User: How can a nanobody grip a site that mixes exposed backbone, scattered charges and nonpolar patches? The target is a DUF1659 domain-containing protein from Tissierellia.

Target sequence: MAVIANQADSKLKLVFNAGLDEENKDIMKNKTFANVKPAVTNDNLYNLAVSMSDLQSYTLSKIVRYEEYQLSNEI

Starting nanobody: DVQLQASGGGSVQAGGSLRLSCVASQNLSRFNTVGWYRQVPGSQRERVALIFLTHPKYAGSVEGRFTISRDNAKNSIYLQMNNLKPEDSAVYYCRALDDDGYWGQGTQVTVSS

The two are predicted to dock like this:
């Protein structure tokens, strides 16, 4: 009996700063992308995030990659 | 728990240049985002230039004229302002962002026509 870990697709979360509100507090907006293939490199994801930021008036605050492993009991 | 000291403001004629500096009391590399905001009386503070890690981004009104940089070894953030216009007159505030945001006390920039 062996427990194995199967790597599922990753998620990419981008946290943007959309500016300040009337009280000079940051307005934060998140975008999450599911179905990031495990083979996609962190460099690829970083460059994608920067490119997306350049298409908007928002600035990046954080780039987060979530990895998921599904455990199973296979022979 | 971080102190930011901004300097380099002053008065210049339109078309002139200024360089703003901001020195952090702690290791600047802990902050993903650093940069500069500005405020004219009666308005909210607006973003001028920010660096996320190594990627700079500018407000449209200053792009091509202003250059932001950071020097983590000197715990410093810089704003080179070229081809200044009267509408650039404001108090300029540096900022450092991690999970919290920290403000400098501001430095006045005045551009005469």
């Amino acid at each position: 009996m062996a427990v194995i870990a199967n790597q599922a697709d990753s998620k990419l979360k981008l946290v943007f700063n959309a500016g300040l509100d009337e009280e000079n507090k940051d307005i934060m907006k998140n975008k999450t992308f599911a179905n990031v293939k495990p083979a996609v490199t962190n460099d690829n994801l970083y460059n994608l995030a920067v490119s997306m930021s350049d298409l908007q008036s928002y600035t990046l605050s954080k780039i987060v990659r979530y990895e998921e492993y599904q455990l199973s009991n296979e022979i | 728990d971080v102190q930011l000291q901004a300097s380099g403001g002053g008065s210049v004629q339109a078309g002139g240049s200024l360089r703003l500096s901001c020195v952090a009391s702690q290791n600047l590399s802990r902050f993903n985002t650093v940069g500069w905001y500005r405020q004219v009386p009666g308005s909210q503070r607006e973003r001028v230039a920010l660096i996320f890690l190594t990627h700079p981004k500018y407000a449209g009104s200053v792009e091509g004229r202003f250059t932001i940089s950071r020097d983590n070894a000197k715990n410093s953030i810089y704003l080179q302002m070229n081809n200044l216009k009267p509408e650039d007159s404001a108090v300029y505030y540096c900022r450092a962002l991690d999970d919290d945001g920290y403000w400098g006390q501001g430095t006045q920039v005045t551009v005469s026509s």

Reply: Polar groups need partners to replace the water they shed, while nonpolar surfaces need a close fit. All structures and outcomes here are model predictions, not measurements. Numbering runs sequentially along each chain, without an antibody scheme.

Initially, the binder's Thr33 in CDR1 and Lys57 in CDR2 hydrogen-bond to target backbone, and Phe52 in CDR2 lies against target residues Leu60 to Ile63. In CDR3, Arg95 and Asp99 pair with the target's Asp26 and Lys62. Each candidate is compared with the parent, the best design so far.

User: What does Leu50Arg + Leu53Gln do in CDR2?

Reply: The modelled interface is essentially unchanged, so the parent stays. Arg50 keeps leucine's contact with target Thr59 and hydrogen-bonds to target Ser53, while Gln53 bonds to target Tyr46. The binder's His55 switches from target Asp54 to Tyr46. The new bonds may only repay the cost of shedding water.

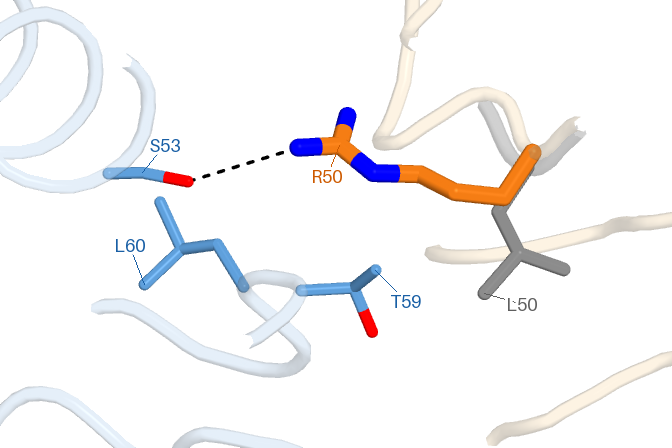
Leu50Arg near target Ser53, Thr59 and Leu60, with the old side chain gray, the new orange and the target blue. The close-ups each come from a single predicted structure, whose polar contacts are dashed; the description keeps to bonds found in a majority of the models.

User: And Leu53Phe alone?

Reply: The modelled interface improves, making this the parent. Leucine only grazed Tyr46 on the target's helix, whereas phenylalanine packs against it, plausibly helped by its broad ring. Binder His55 again trades its bond to target Asp54 for one to Tyr46.

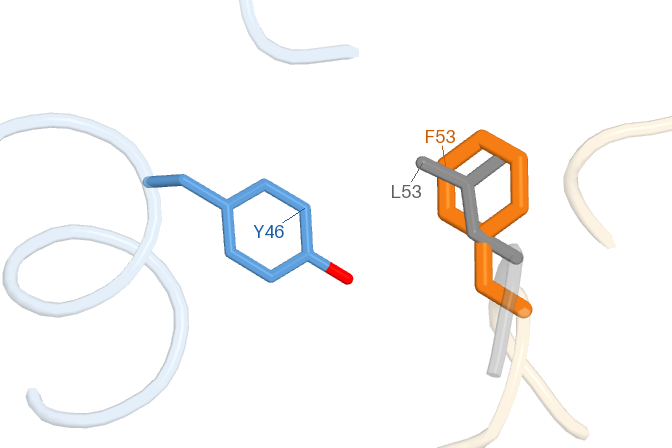
Leu53Phe beside target Tyr46.

User: What about Phe52Leu next door?

Reply: The modelled interface deteriorates sharply, and no reliable pose emerges. Phenylalanine spanned the target's Tyr46, Leu60, Ser61 and Ile63. Leucine is also nonpolar, but probably too small to bridge helix and strand.

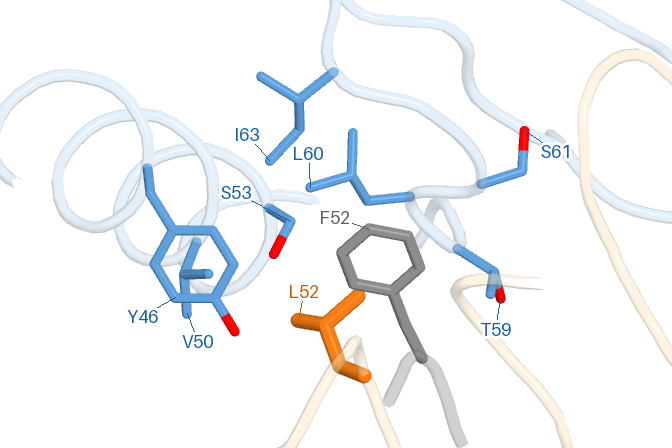
Phe52Leu among target Tyr46, Leu60, Ser61 and Ile63.

User: How does Lys57Arg + Asp99Glu fare?

Reply: It leaves the modelled interface about level and is not kept. Lys57 bonded to the backbone of target Ser53, Gln56 and Tyr58. Arginine gives up Tyr58 but forms a salt bridge with target Asp54, and Glu99 preserves the bridge to target Lys62. Both charges are conserved, which may explain the tolerance.

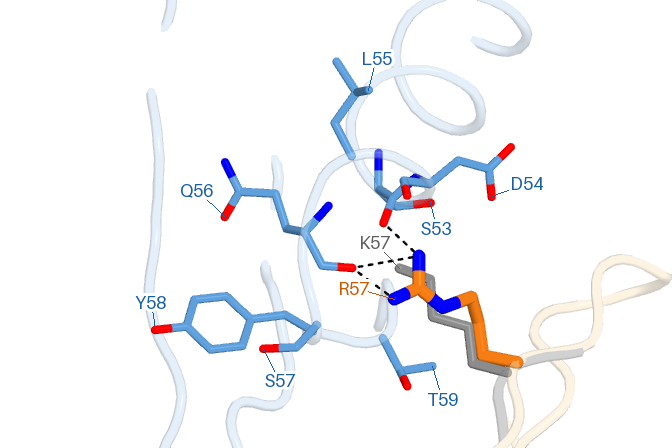
Lys57Arg near target Ser53, Asp54, Gln56 and Tyr58.

User: What happens with Thr33Trp in CDR1?

Reply: A large deterioration follows, with no dependable placement of the binder. Threonine hydrogen-bonded to the backbone of target Leu60, and a bulky, rigid indole is probably hard to fit against that strand.

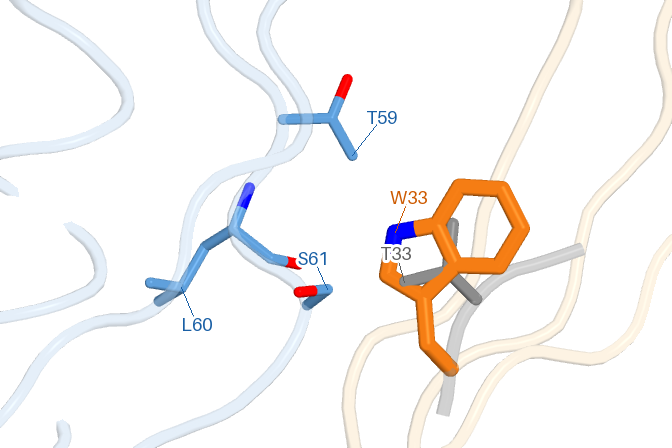
Thr33Trp beside target Thr59, Leu60 and Ser61.

User: And Leu50Ser + Thr54Ser in CDR2?

Reply: This pair improves the modelled interface and is carried forward. Ser50 replaces leucine's packing against target Thr59 with a hydrogen bond, and binder Lys57 gains one to target Ser53. Binder position 54 has no steady contact before or after, but neither mutation can be credited alone.

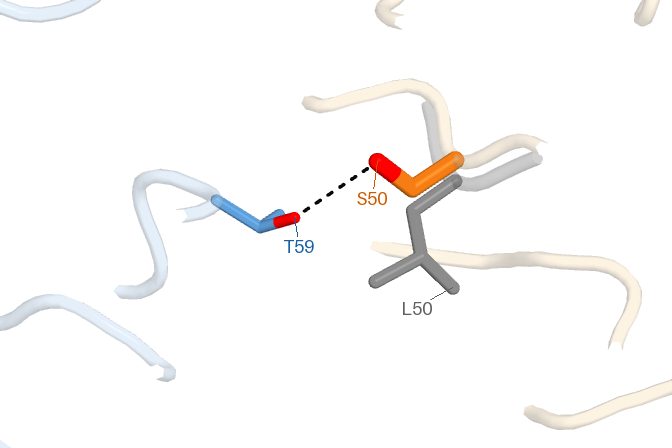
Leu50Ser beside target Thr59.

User: What does Thr33Asn do?

Reply: The modelled interface deteriorates. Asparagine keeps the bond to target Leu60's backbone, but the binder's Asn32 loses its bond to target Ser61's backbone, and its Arg47 and Ser50 lose theirs to Thr59. The different shape may unsettle the neighbours.

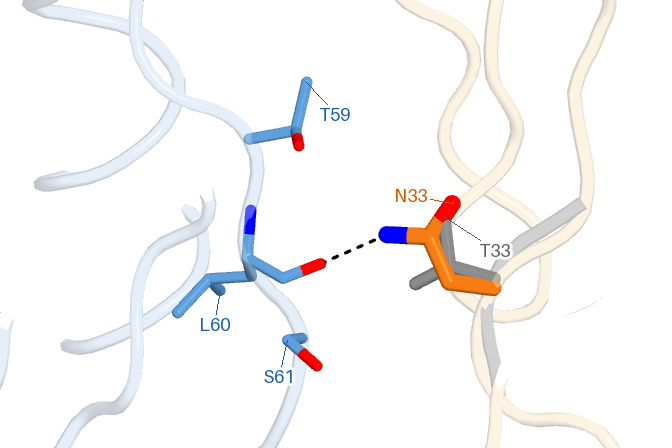
Thr33Asn alongside target Thr59, Leu60 and Ser61.

User: How about His55Tyr in CDR2?

Reply: The deterioration is severe, leaving no trustworthy pose. Histidine bonded to target Tyr46 and rested on target Val50. The longer tyrosine may not fit against that helix.

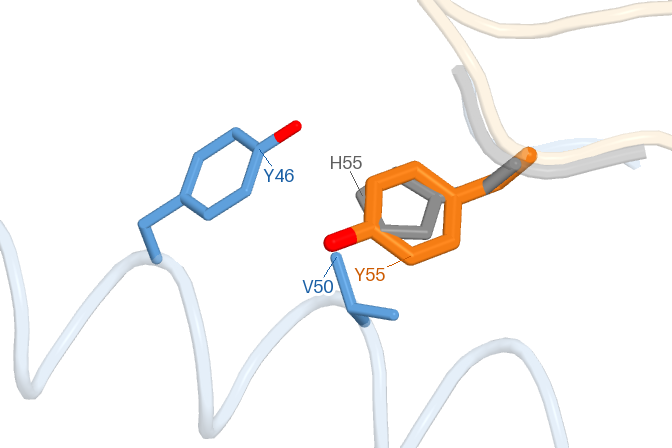
His55Tyr near target Tyr46 and Val50.

User: What comes of Phe53Asp?

Reply: The modelled interface holds roughly steady, and the parent keeps Phe53. Aspartate replaces ring packing with a hydrogen bond to target Tyr46, while the binder's Asn32, Ser50 and His55 lose hydrogen bonds. Tyrosine offers both a ring and a hydroxyl, so it apparently accepts either partner.

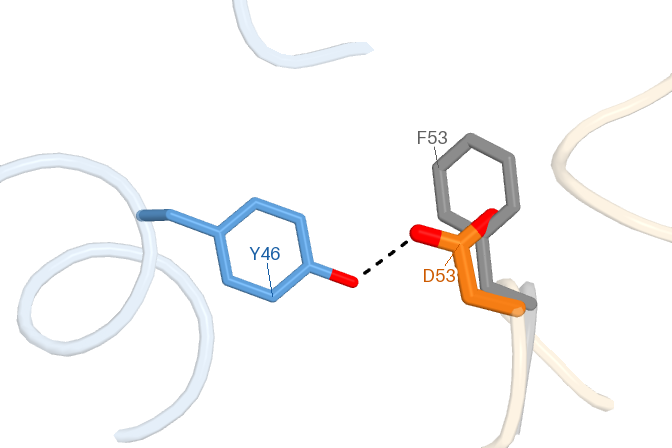
Phe53Asp beside target Tyr46.

User: And Leu97Asn in CDR3?

Reply: Here the modelled interface improves, giving a new parent. Leucine barely reached target Asn17 and Asp26, whereas asparagine's amide donates a hydrogen bond to Asp26, a plausible source of the gain. Binder Arg47 and Lys57 now pack against target Thr59, which loses its bonds to Arg47 and Ser50.

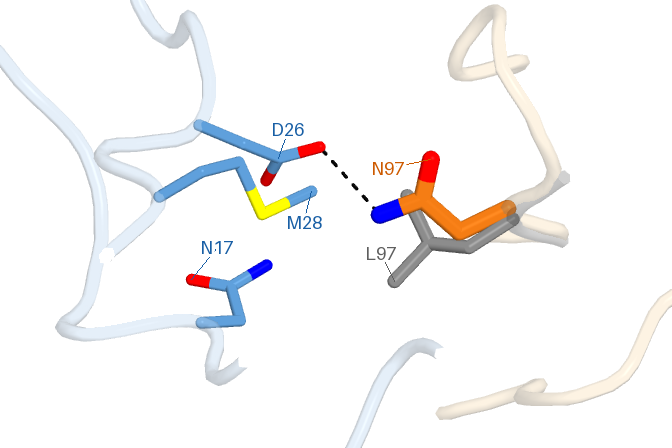
Leu97Asn near target Asn17, Asp26 and Met28.

User: What about Ser50Tyr + Phe52Asn + Lys57Arg?

Reply: The modelled interface deteriorates badly, and no convincing pose remains. Ser50 only brushed target Thr59, Phe52 covered the target strand, and Lys57 held target backbone. Losing the ring is a likely cause, given Phe52Leu, but the combination cannot establish that.

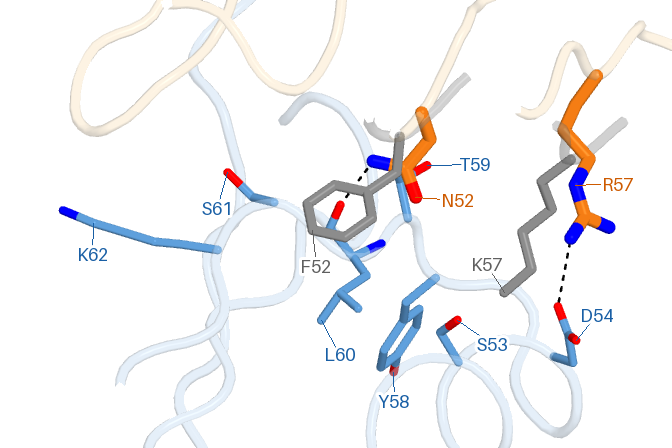
Phe52Asn and Lys57Arg near target Ser53, Asp54, Tyr58 and Leu60.

User: What does Ser50Leu do by itself?

Reply: It makes the modelled interface deteriorate markedly. Leucine regains packing on target Thr59, but binder Lys57 loses both its contact there and a hydrogen bond to target Ser53. Earlier parents carried leucine, so any crowding seems to depend on its surroundings.

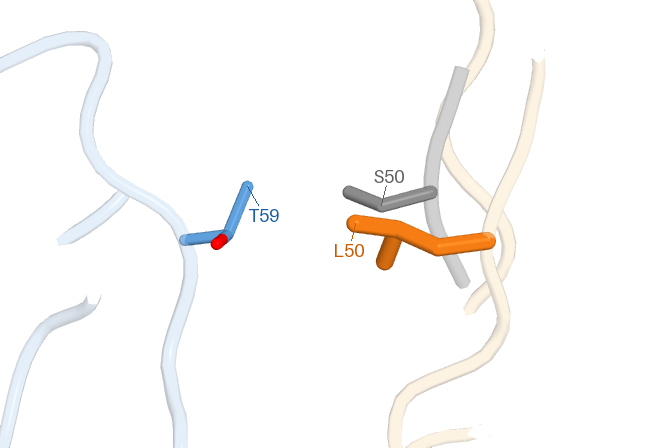
Ser50Leu next to target Thr59.

User: And Thr33Lys + Ser50Leu?

Reply: The modelled interface deteriorates steeply, with no credible pose to inspect. Both original residues faced the target strand, Thr33 at Leu60 and Ser50 at Thr59. Since Ser50Leu is damaging alone, this says little about lysine.

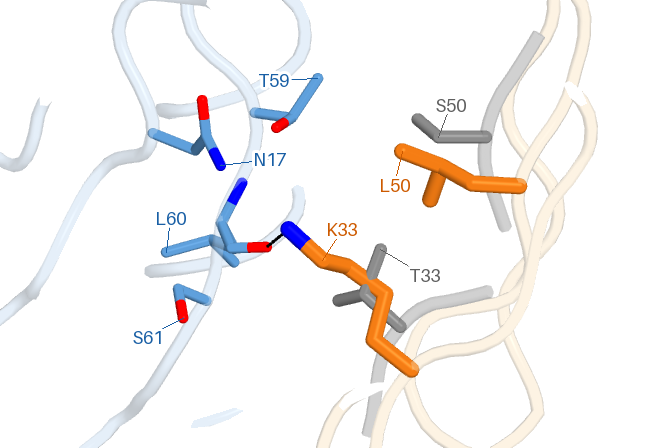
Thr33Lys and Ser50Leu near target Asn17, Thr59, Leu60 and Ser61.

User: How does Ser50Leu + Phe53Asp compare?

Reply: Little changes in the modelled interface overall, so the parent stands. Leu50 packs on target Thr59, and Asp53 bonds to target Tyr46 in place of ring packing. The binder's Asn32 and His55 lose hydrogen bonds, but Lys57 keeps its contacts. Aspartate thus offsets leucine's penalty, perhaps by letting CDR2 settle differently.

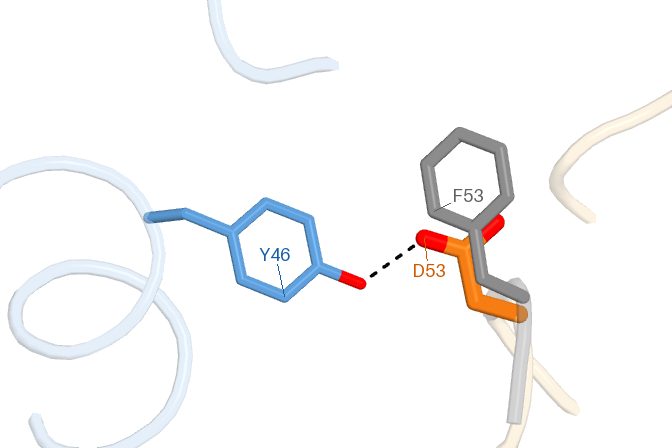
Phe53Asp facing target Tyr46.

User: What does Thr33Trp do in the current parent?

Reply: The modelled interface deteriorates, though a pose is found this time. Tryptophan loses the bond to target Leu60's backbone and hardly meets the strand. Binder Asn32 and Asn97 also lose their bonds to target Ser61 and Asp26, suggesting that the bulk disturbs the surrounding fit.

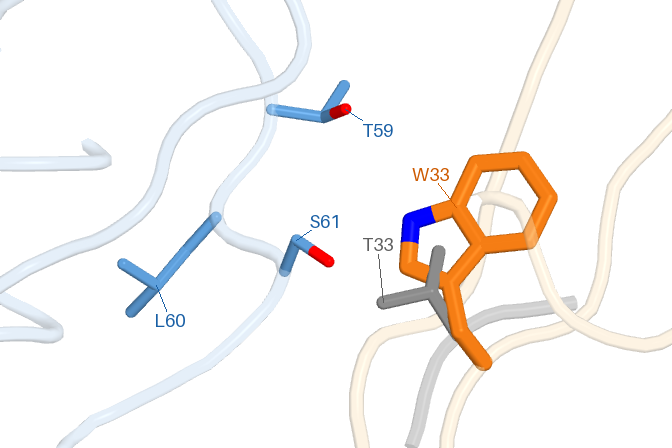
Thr33Trp near target Thr59, Leu60 and Ser61.

User: What about Arg95Leu + Asn97Gln + Asp99His in CDR3?

Reply: The modelled interface deteriorates drastically, and the binder has no reliable position. Arg95 and Asn97 engaged target Asp26, while Asp99 paired with target Lys62. Removing the complementary charges probably hurts, although no single mutation can be blamed.

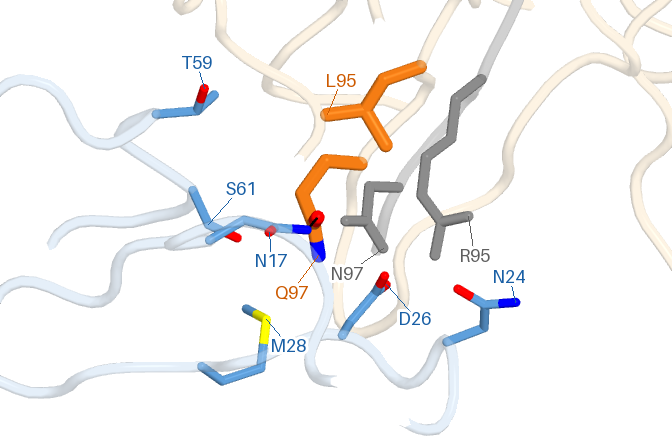
Asn97Gln and Arg95Leu near target Asn17, Asn24, Asp26 and Met28.

User: And Thr33Lys + Phe53Asp + Asn97Leu?

Reply: Together they improve the modelled interface and become the parent. Lys33 keeps the bond to target Leu60's backbone, packs on that residue and adds bonds to target Thr59 and Ser61. Asp53 bonds to target Tyr46, while Leu97 gives up the bond to target Asp26. The binder's Asn32, His55 and Lys57 also lose hydrogen bonds. Lysine's flexible reach may outweigh these losses, but its contribution is not isolated.

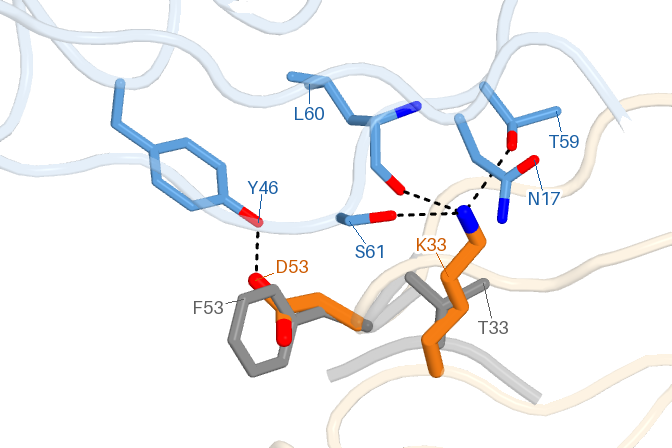
Thr33Lys and Phe53Asp near target Tyr46, Thr59, Leu60 and Ser61.

User: Which design comes out best overall?

Reply: That candidate, which differs from the start by Thr33Lys + Leu50Ser + Leu53Asp + Thr54Ser. Its modelled interface is greatly improved, though predicted with only moderate confidence.

Final nanobody: DVQLQASGGGSVQAGGSLRLSCVASQNLSRFNKVGWYRQVPGSQRERVASIFDSHPKYAGSVEGRFTISRDNAKNSIYLQMNNLKPEDSAVYYCRALDDDGYWGQGTQVTVSS

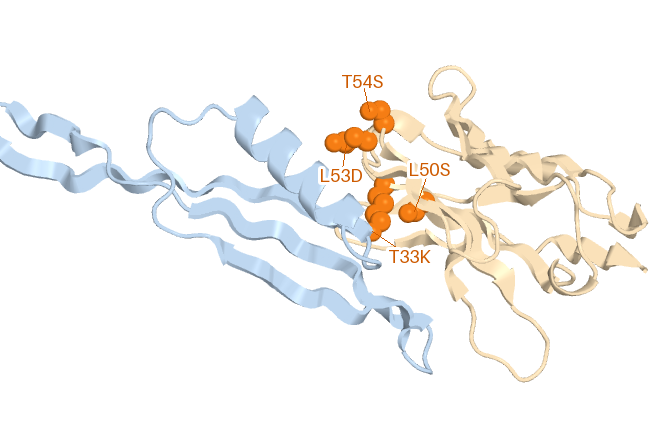
The final complex, with the target pale blue, the binder pale orange and side chains that differ from the start as orange spheres.

User: So what does this target want from a binder?

Reply: The predictions favor phenylalanine at binder position 52, bridging the target's helix and strand, and histidine at 55 against target Val50. Position 57 suits a positive hydrogen-bond donor for the backbone around target Gln56. Position 33 suits a donor for the Thr59 to Ser61 strand: threonine, or lysine alongside Ser50 and Asp53. Position 53 can meet target Tyr46 with either a ring or a carboxylate.

They also favor keeping Arg95 opposite target Asp26 and an acidic residue at 99 opposite target Lys62. Asn97 helps in one setting but is absent from the best design. The framework's Tyr37, Arg45 and Trp103 cover target Leu20, though they are never varied.

The changes to avoid, by these predictions, are tryptophan or asparagine at 33, leucine at 52, tyrosine at 55, and stripping the CDR3 charges together. Serine is the safer choice at 50, where leucine's effect depends on the rest of the binder.